# Fitting a nanobody to a lipoate–protein ligase

The nanobody covers a largely helical patch, with neighboring loop and strand residues, on a lipoate–protein ligase from the TACK group of archaea.

Target sequence: MKVIRSKAGKTLEIRLELDGNLIKEVEISGDFMVFPSDAIEELERKLKGRALGEHEGVVREVLRKAELVGITEDDIIDAIWDVAGS

Starting nanobody: QVQLVESGGGSVQAGGSLRLSCAASGSVTRIRNVGWYRQAPGKQRELVAAIPGPTITYYADFVKGRFTISRDNAKNTVYLQMNSLKPEDTAVYYCKALVLLSGSGGLYGWYWGQGTQVTVSS

This is the structural model for those sequences.
């Protein structure tokens, strides 16, 4: 688990479990806002079973229809990379 | 200030090889979480390969088996060995890295390089 702070001062917390290079579990939370409110839950579900690296495309696909306030898609993509390399 | 500088690009005939380098300069203690991306004219930038930590590598399906990412920690440099090049590999190649800043007490920042052109002719 790692807490990352965005340029806007919002927090982003990633909890990541890998099996080899596959994402077994991911939790994405923080004090940012997202609309619709279930977009992050959908993202977490769609990341399960994907290889690390594929998460870039999944994040952009799922969140294209959503609005993020306080963080960006790149913040989430980069945070997953950061946690994975810890 | 930190700068990532790509080198090793150029022109080569199909079937040839190139070795790209990405060197970090400035207030850098080390690099981590390095990826190579590419962008061909009219296309979106795409991930080619990544080495996020010491035991994990990622290669996009289109390049697996032909390219090898590696790192030399003593030189704060990451390499992309590109073999069996095809015309569709023609693009500007960028590195992106998470960099530990010197004198920062453990502060990291994400940086992009300026890019290096790779051109593969048939």
């Amino acid at each position: 688990m790692k807490v990352i702070r965005s340029k806007a001062g919002k927090t982003l917390e990633i909890r990541l479990e890998l099996d080899g290079n596959l994402i077994k579990e991911v939790e994405i939370s923080g004090d940012f806002m997202v609309f619709p409110s279930d977009a992050i839950e959908e993202l977490e579900r769609k990341l399960k079973g994907r290889a690390l690296g594929e998460h870039e495309g999944v994040v952009r696909e799922v969140l294209r229809k959503a609005e993020l306030v306080g963080i960006t898609e790149d913040d989430i993509i980069d945070a997953i990379w950061d946690v994975a390399g810890s | 200030q930190v700068q990532l500088v790509e080198s090793g690009g150029g022109s080569v005939q199909a079937g040839g090889s190139l070795r790209l380098s990405c060197a970090a300069s400035g207030s850098v203690t080390r690099i981590r979480n390095v990826g190579w991306y590419r962008q061909a004219p009219g296309k979106q930038r795409e991930l080619v390969a990544a080495i996020p930590g010491p035991t994990i590598t990622y290669y996009a399906d289109f390049v697996k088996g032909r390219f090898t990412i590696s790192r030399d920690n003593a030189k704060n440099t990451v390499y992309l060995q590109m073999n069996s090049l095809k015309p569709e590999d023609t693009a500007v190649y960028y590195c992106k890295a998470l960099v530990l800043l010197s004198g920062s007490g453990g502060l990291y920042g994400w940086y992009w390089g300026q890019g290096t052109q790779v051109t593969v002719s048939s």

All structures and outcomes here are computed, not measured, and real binding may differ. Numbering runs sequentially along each chain, without an antibody scheme. Every swap is in the binder, and each variant is built on and compared with the baseline, the best design so far.

## Variant 1

Q: Can glycine in place of Asn33, proline in place of Gly53 and phenylalanine in place of Tyr58 be regarded as beneficial?

A: No, they are predicted to be highly detrimental. In the baseline, Asn33 in CDR1 hydrogen-bonds to the backbone of target Trp81, and Tyr58 in CDR2 rests against target Leu52 and Gly53. The variant cannot be placed reliably, and no single swap can be blamed.

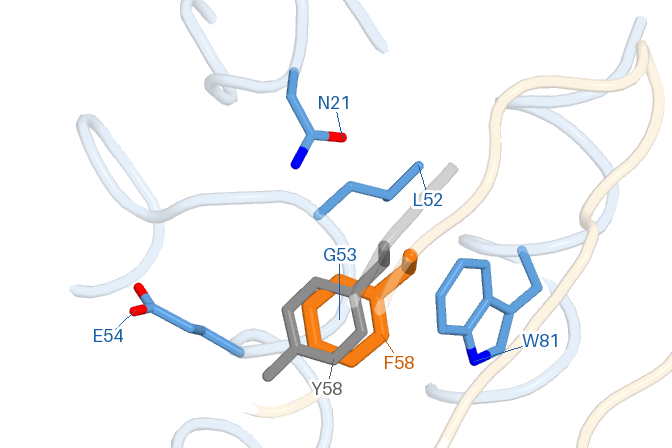
Phenylalanine (orange) in place of Tyr58 (gray), with target residues including Leu52, Gly53 and Trp81 (blue). The close-ups each come from a single predicted structure, whose polar contacts are dashed; the text counts only contacts that most of the models share.

## Variant 2

Q: Would asparagine in place of Arg32, glycine in place of Ile56 and phenylalanine in place of Leu98 be worth keeping?

A: No, predicted binding declines sharply. Both Arg32, through a salt bridge, and Leu98, through packing, engage target Asp82 in the baseline. Disturbing them may matter, but the variant's position is too uncertain to tell.

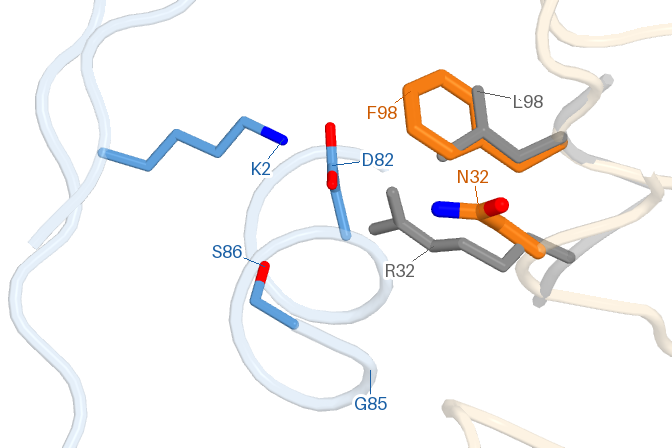
Asparagine in place of Arg32 and phenylalanine in place of Leu98, overlaid on the earlier pose near target Lys2 and Asp82.

## Variant 3

Q: Compared with the baseline, does asparagine in place of Trp110 improve binding?

A: No, expected binding falls steeply. This CDR3 tryptophan lies against target Asp78 and Trp81. Small, polar asparagine probably cannot replace that broad surface, and no dependable pose emerges.

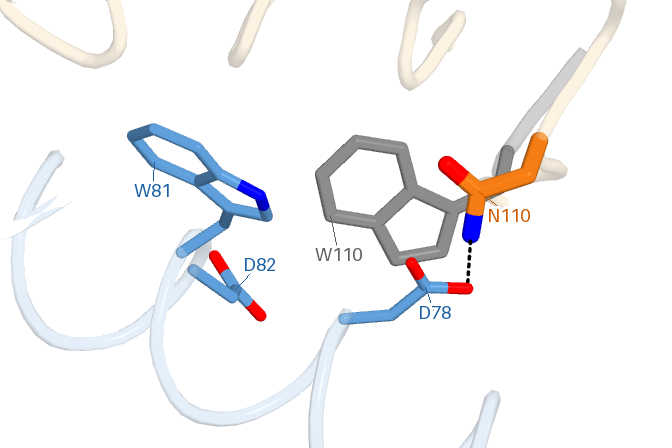
Asparagine in place of Trp110, with target Asp78, Trp81 and Asp82.

## Variant 4

Q: Is the variant with serine in place of Arg30, alanine in place of Val34 and valine in place of Pro52 better, worse or the same?

A: Better, by prediction. In CDR2, Val52 keeps proline's contact with target Trp81 and adds target Ala84, plausibly extending the hydrophobic fit. Positions 30 and 34 make no lasting contact but could contribute indirectly. All three swaps enter the baseline.

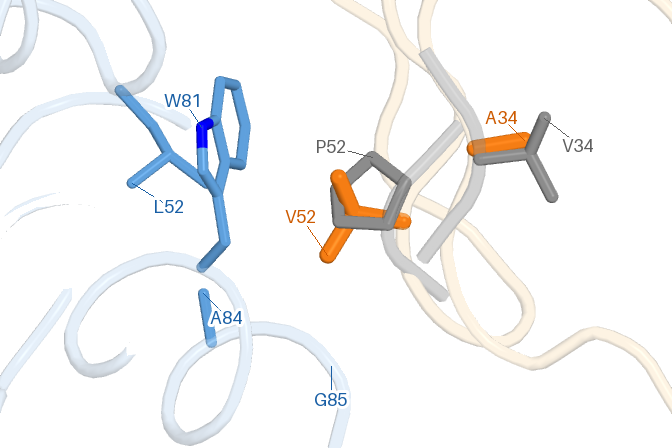
Valine in place of Pro52 and alanine in place of Val34, with target Trp81 and Ala84.

## Variant 5

Q: Can tyrosine in place of Gly53, threonine in place of Tyr58 and lysine in place of Trp110 be considered beneficial?

A: No, they are strongly detrimental in the model. Two aromatic side chains that rest on the target disappear together, a possible cause, although no trustworthy pose shows what replaces their contacts.

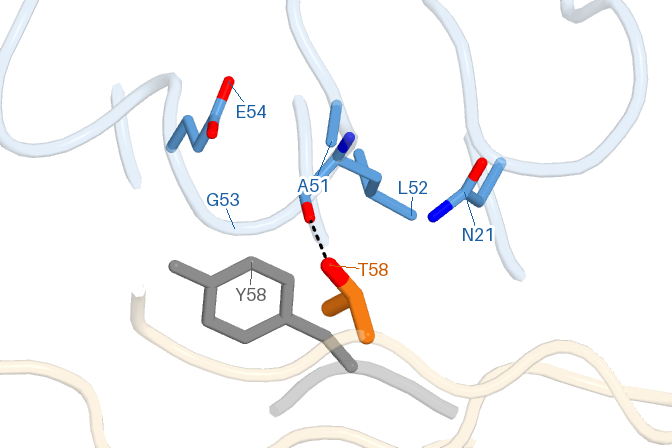
Threonine in place of Tyr58, near target Leu52, Gly53 and Glu54.

## Variant 6

Q: Would histidine in place of Ile56, arginine in place of Thr57 and tyrosine in place of Trp110 be worth adopting?

A: No, predicted binding declines greatly. His56 and the Arg57 backbone hydrogen-bond to target Asn21, and Tyr110 to the backbone of target Asp78. However, position 56 stops packing against target Leu52, and position 110 loses target Trp81. The polar gains apparently fail to compensate.

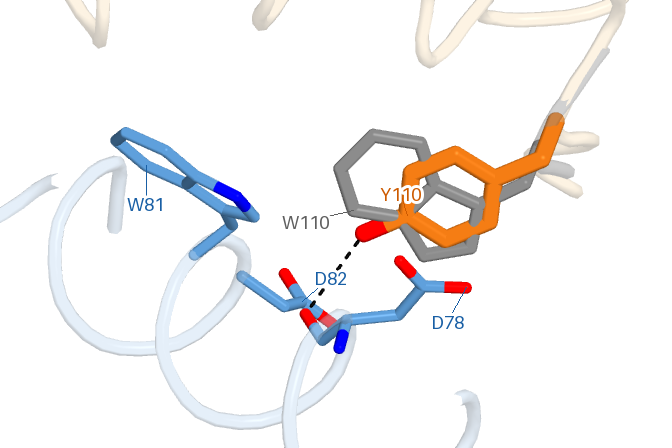
Tyrosine in place of Trp110, beside target Asp78 and Trp81.

## Variant 7

Q: Does binding improve with glutamate in place of Leu107, lysine in place of Tyr108 and glutamate in place of Gly109?

A: Yes, computed binding improves. None of these CDR3 positions holds the target steadily beforehand. Lys108 now takes over from Arg32 both the salt bridge to target Asp82 and the proximity to positively charged target Lys2. The new bridge may be better placed, though the glutamates could help without touching. All three swaps carry forward.

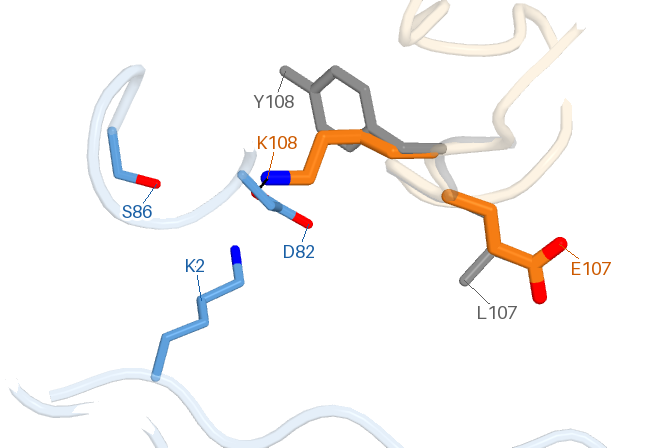
Lysine in place of Tyr108 and glutamate in place of Leu107, with target Lys2 and Asp82.

## Variant 8

Q: Is binding better, worse or the same with leucine in place of Asn33, leucine in place of Val52 and tyrosine in place of Lys108?

A: Worse, as modelled. Leu33 trades a hydrogen bond for packing against target Trp81, and position 52 keeps its partners. Tyr108 loses the bridge to target Asp82, a plausible cost even though Arg32 resumes that pairing.

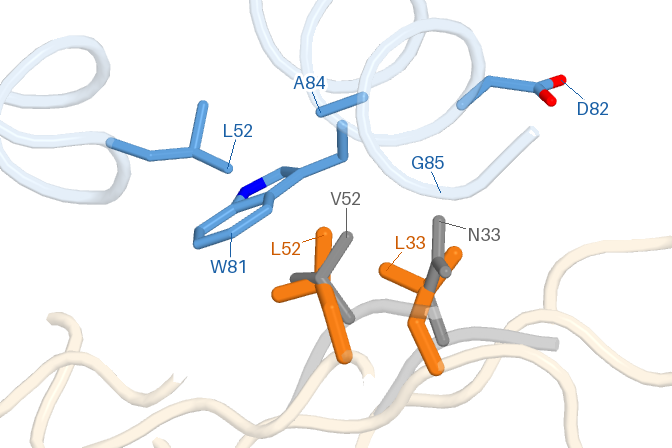
Leucines in place of Val52 and Asn33, near target Trp81 and Ala84.

## Variant 9

Q: Can threonine in place of Arg32, valine in place of Asn33 and histidine in place of Trp110 be regarded as beneficial?

A: No, together they are predicted to be inconsequential. Val33 settles against target Trp81, while His110 loses that residue but stays on target Asp78 and hydrogen-bonds to its backbone. Lys108 adds a bond to the backbone of target Asp82. Gains and losses may cancel, and the baseline stands.

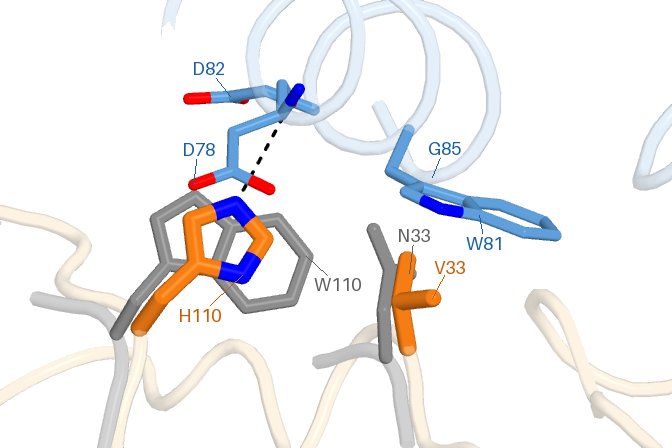
Histidine in place of Trp110 and valine in place of Asn33, with target Asp78 and Trp81.

## Variant 10

Q: Would methionine in place of Lys108 be worth keeping?

A: No, expected binding declines. Methionine is similarly long but uncharged, and it finds no steady partner. This lone swap suggests that the bridge to target Asp82 outweighs any repulsion from target Lys2.

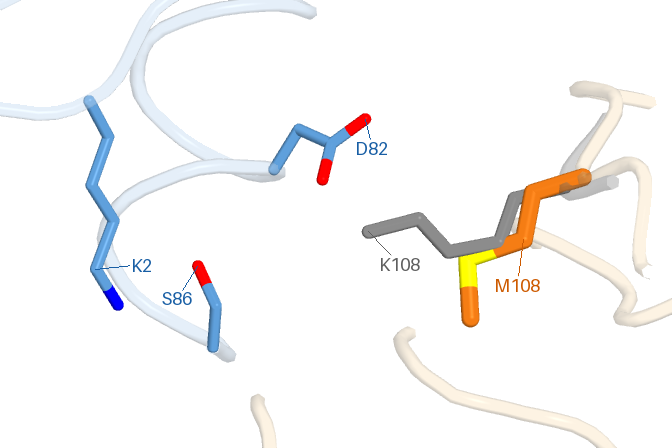
Methionine in place of Lys108, with target Lys2 and Asp82.

## Variant 11

Q: Compared with the baseline, does lysine in place of Arg32 improve binding?

A: No, predicted binding is on a par. Arg32 now only grazes target Gly85, so little seems lost when lysine makes no lasting contact. Arginine stays.

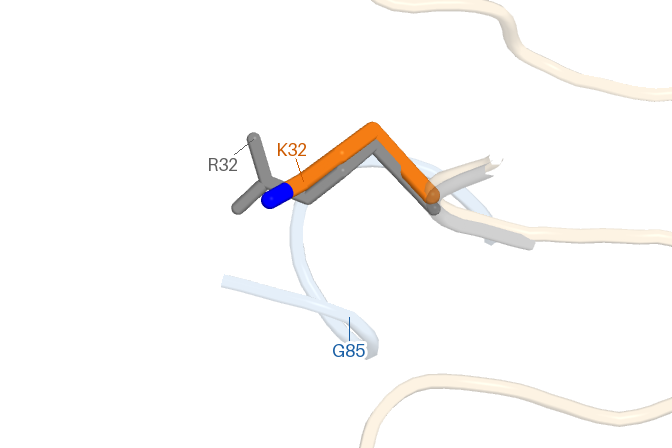
Lysine in place of Arg32, with target Gly85.

## Variant 12

Q: Is the variant with arginine in place of Gly53, histidine in place of Tyr58 and valine in place of Leu98 better, worse or the same?

A: Far worse, by prediction. Baseline Tyr58 covers target Leu52 through Glu54, and Leu98 meets target Asp82. Both contacts may suffer, but without a credible pose the cause remains open.

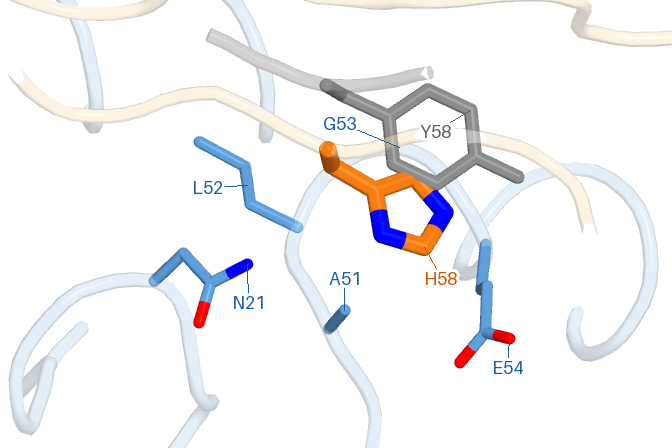
Histidine in place of Tyr58, near target Leu52, Gly53 and Glu54.

## Variant 13

Q: Can leucines in place of Ala50 and Ile56, with phenylalanine in place of Tyr58, be considered beneficial?

A: No, they are detrimental in the model. Leu50 still meets target Trp81, and position 56 remains peripheral. Phe58 exchanges target Glu54 for Trp81, while framework Leu47 loses target Gly53. This shifted packing may fit less well.

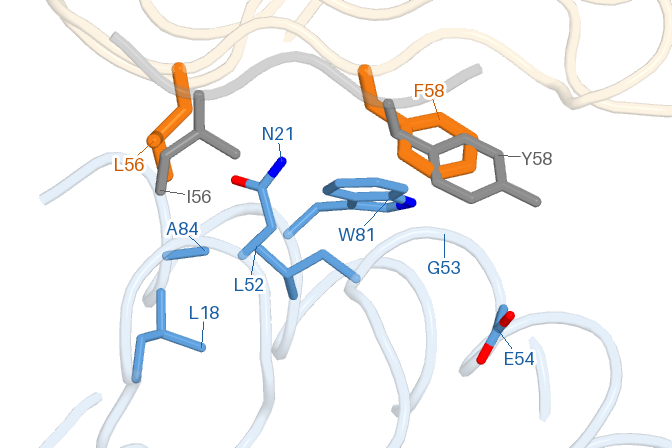
Phenylalanine in place of Tyr58 and leucine in place of Ile56, with target Leu52, Glu54 and Trp81.

## Variant 14

Q: Would aspartate in place of Arg32, serine in place of Tyr58 and arginine in place of Lys108 be worth adopting?

A: No, computed binding declines. Arg108 preserves the salt bridge, and Asp32 has no stable partner. Ser58 hydrogen-bonds to target Asn21 and the Leu52 backbone but no longer covers target Gly53 and Glu54, so losing the ring may be the cost.

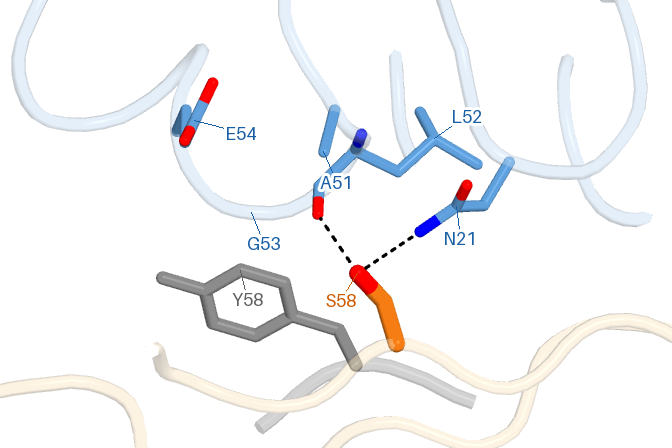
Serine in place of Tyr58, near target Asn21, Leu52 and Glu54.

## Variant 15

Q: Does glycine in place of Leu98 improve binding over the baseline?

A: No, predicted binding declines. Removing this CDR3 side chain removes its packing against target Asp82. Trp110 gains packing and a hydrogen bond there, apparently too little to compensate.

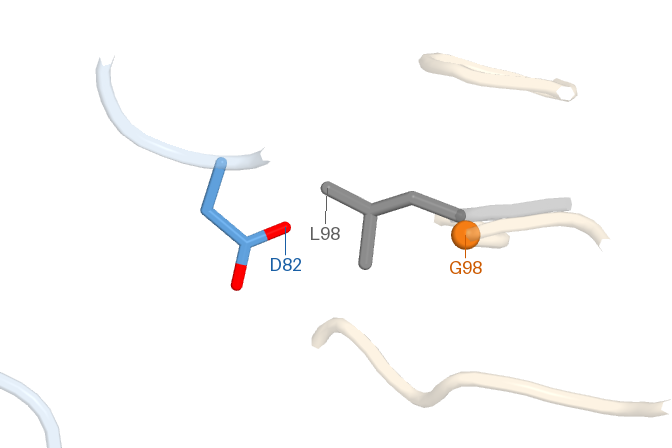
Glycine in place of Leu98, with target Asp82.

## Variant 16

Q: Is aspartate in place of Asn33 better, worse or the same for binding?

A: Far worse, as modelled. The binder adopts a different pose, with Asp33 contacting target Phe35 and Ser37. Aspartate lacks asparagine's hydrogen-bond donor, and its charge probably suits the acidic surroundings of target Trp81 poorly.

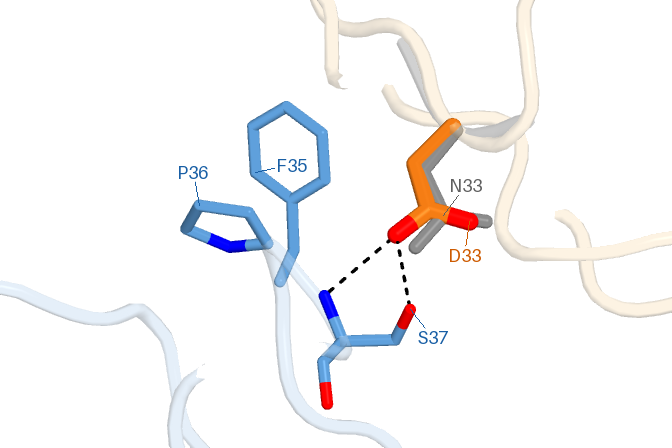
Aspartate in place of Asn33, with the earlier binder overlaid on the variant's pose near target Phe35 and Ser37.

## Variant 17

Q: Can alanine in place of Gly53 be regarded as beneficial?

A: No, it is predicted to be inconsequential. This CDR2 glycine merely brushes target Gly85, and alanine makes no persistent contact. A methyl group seems tolerated, but the baseline keeps glycine.

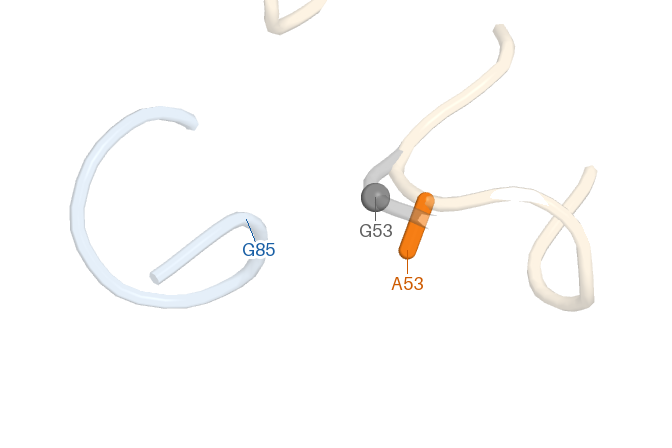
Alanine in place of binder Gly53, with target Gly85.

## Variant 18

Q: Would valine in place of Asn33 be worth keeping on its own?

A: Yes, predicted binding improves. Valine gives up the hydrogen bond to the backbone of target Trp81 and nestles against that residue instead. Compact nonpolar contact seems more valuable here, and the accompanying swaps in variant 9 probably mask this benefit. Val33 joins the baseline.

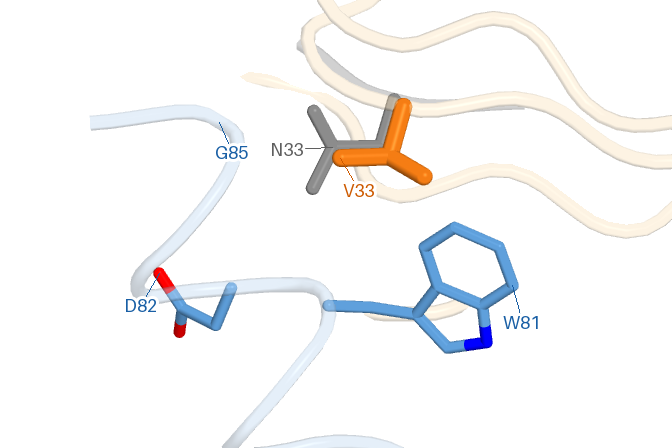
Valine in place of Asn33, beside target Trp81, Asp82 and Gly85.

## Variant 19

Q: Does binding improve with lysine in place of Arg32 and aspartates in place of Pro54 and Thr55?

A: No, expected binding is on a par. Lys32 skims target Gly85 as arginine does, and positions 54 and 55 still lack steady partners. Ile56 gains contact with target Asn21 without evident benefit, so the baseline stands.

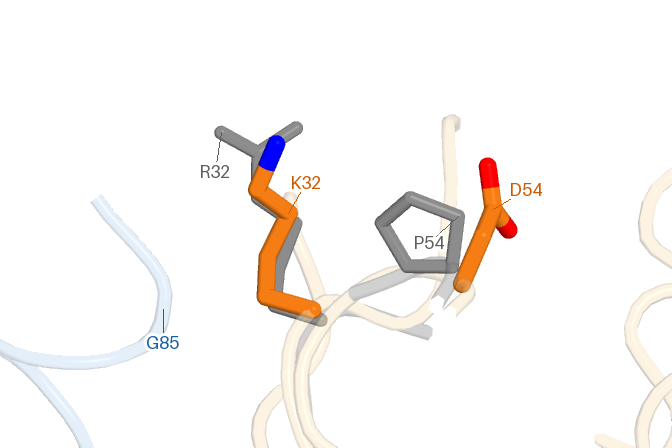
Lysine in place of Arg32 and aspartate in place of Pro54, with target Gly85.

## What this target wants

The best design overall is variant 18, which also carries the swaps of variants 4 and 7. It is predicted to bind far better than the starting nanobody, with a confidently modelled interface.

Final sequence: QVQLVESGGGSVQAGGSLRLSCAASGSVTSIRVAGWYRQAPGKQRELVAAIVGPTITYYADFVKGRFTISRDNAKNTVYLQMNSLKPEDTAVYYCKALVLLSGSGGEKEWYWGQGTQVTVSS

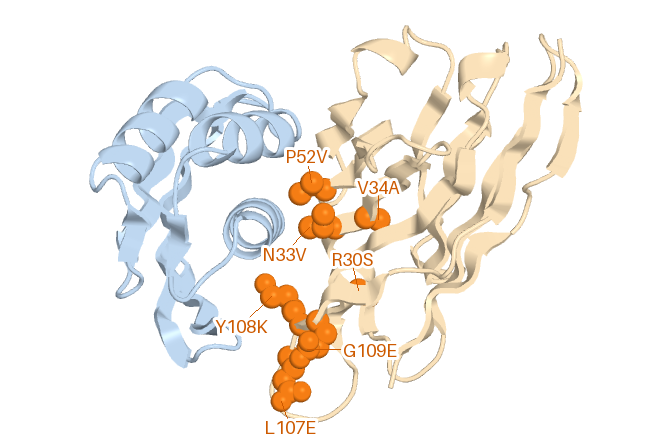
The final complex, with the target pale blue, the binder pale orange and side chains that differ from the start as orange spheres.

The predictions favor a nonpolar enclosure for target Trp81, built from binder Val33, Leu47, Ala50, Val52 and Trp110. Compact side chains appear to suit positions 33, 50 and 52, and a broad aromatic one suits 110. Binder Tyr58 supplies another ring across target Leu52, Gly53 and Glu54.

The target's acidic residues take complementary partners. Binder Lys96 pairs with target Asp78, and framework Tyr37 hydrogen-bonds to target Glu56. Target Asp82 receives a positive charge from binder Lys108 and packing from binder Leu98.

The predictions argue against aspartate at binder position 33, asparagine at 110, glycine at 98 and losing the charge at 108. Every variant replacing Tyr58 also fares worse, although none tests that swap alone. Modest changes at binder positions 53 to 55, and at 32 once Lys108 is present, appear to matter little.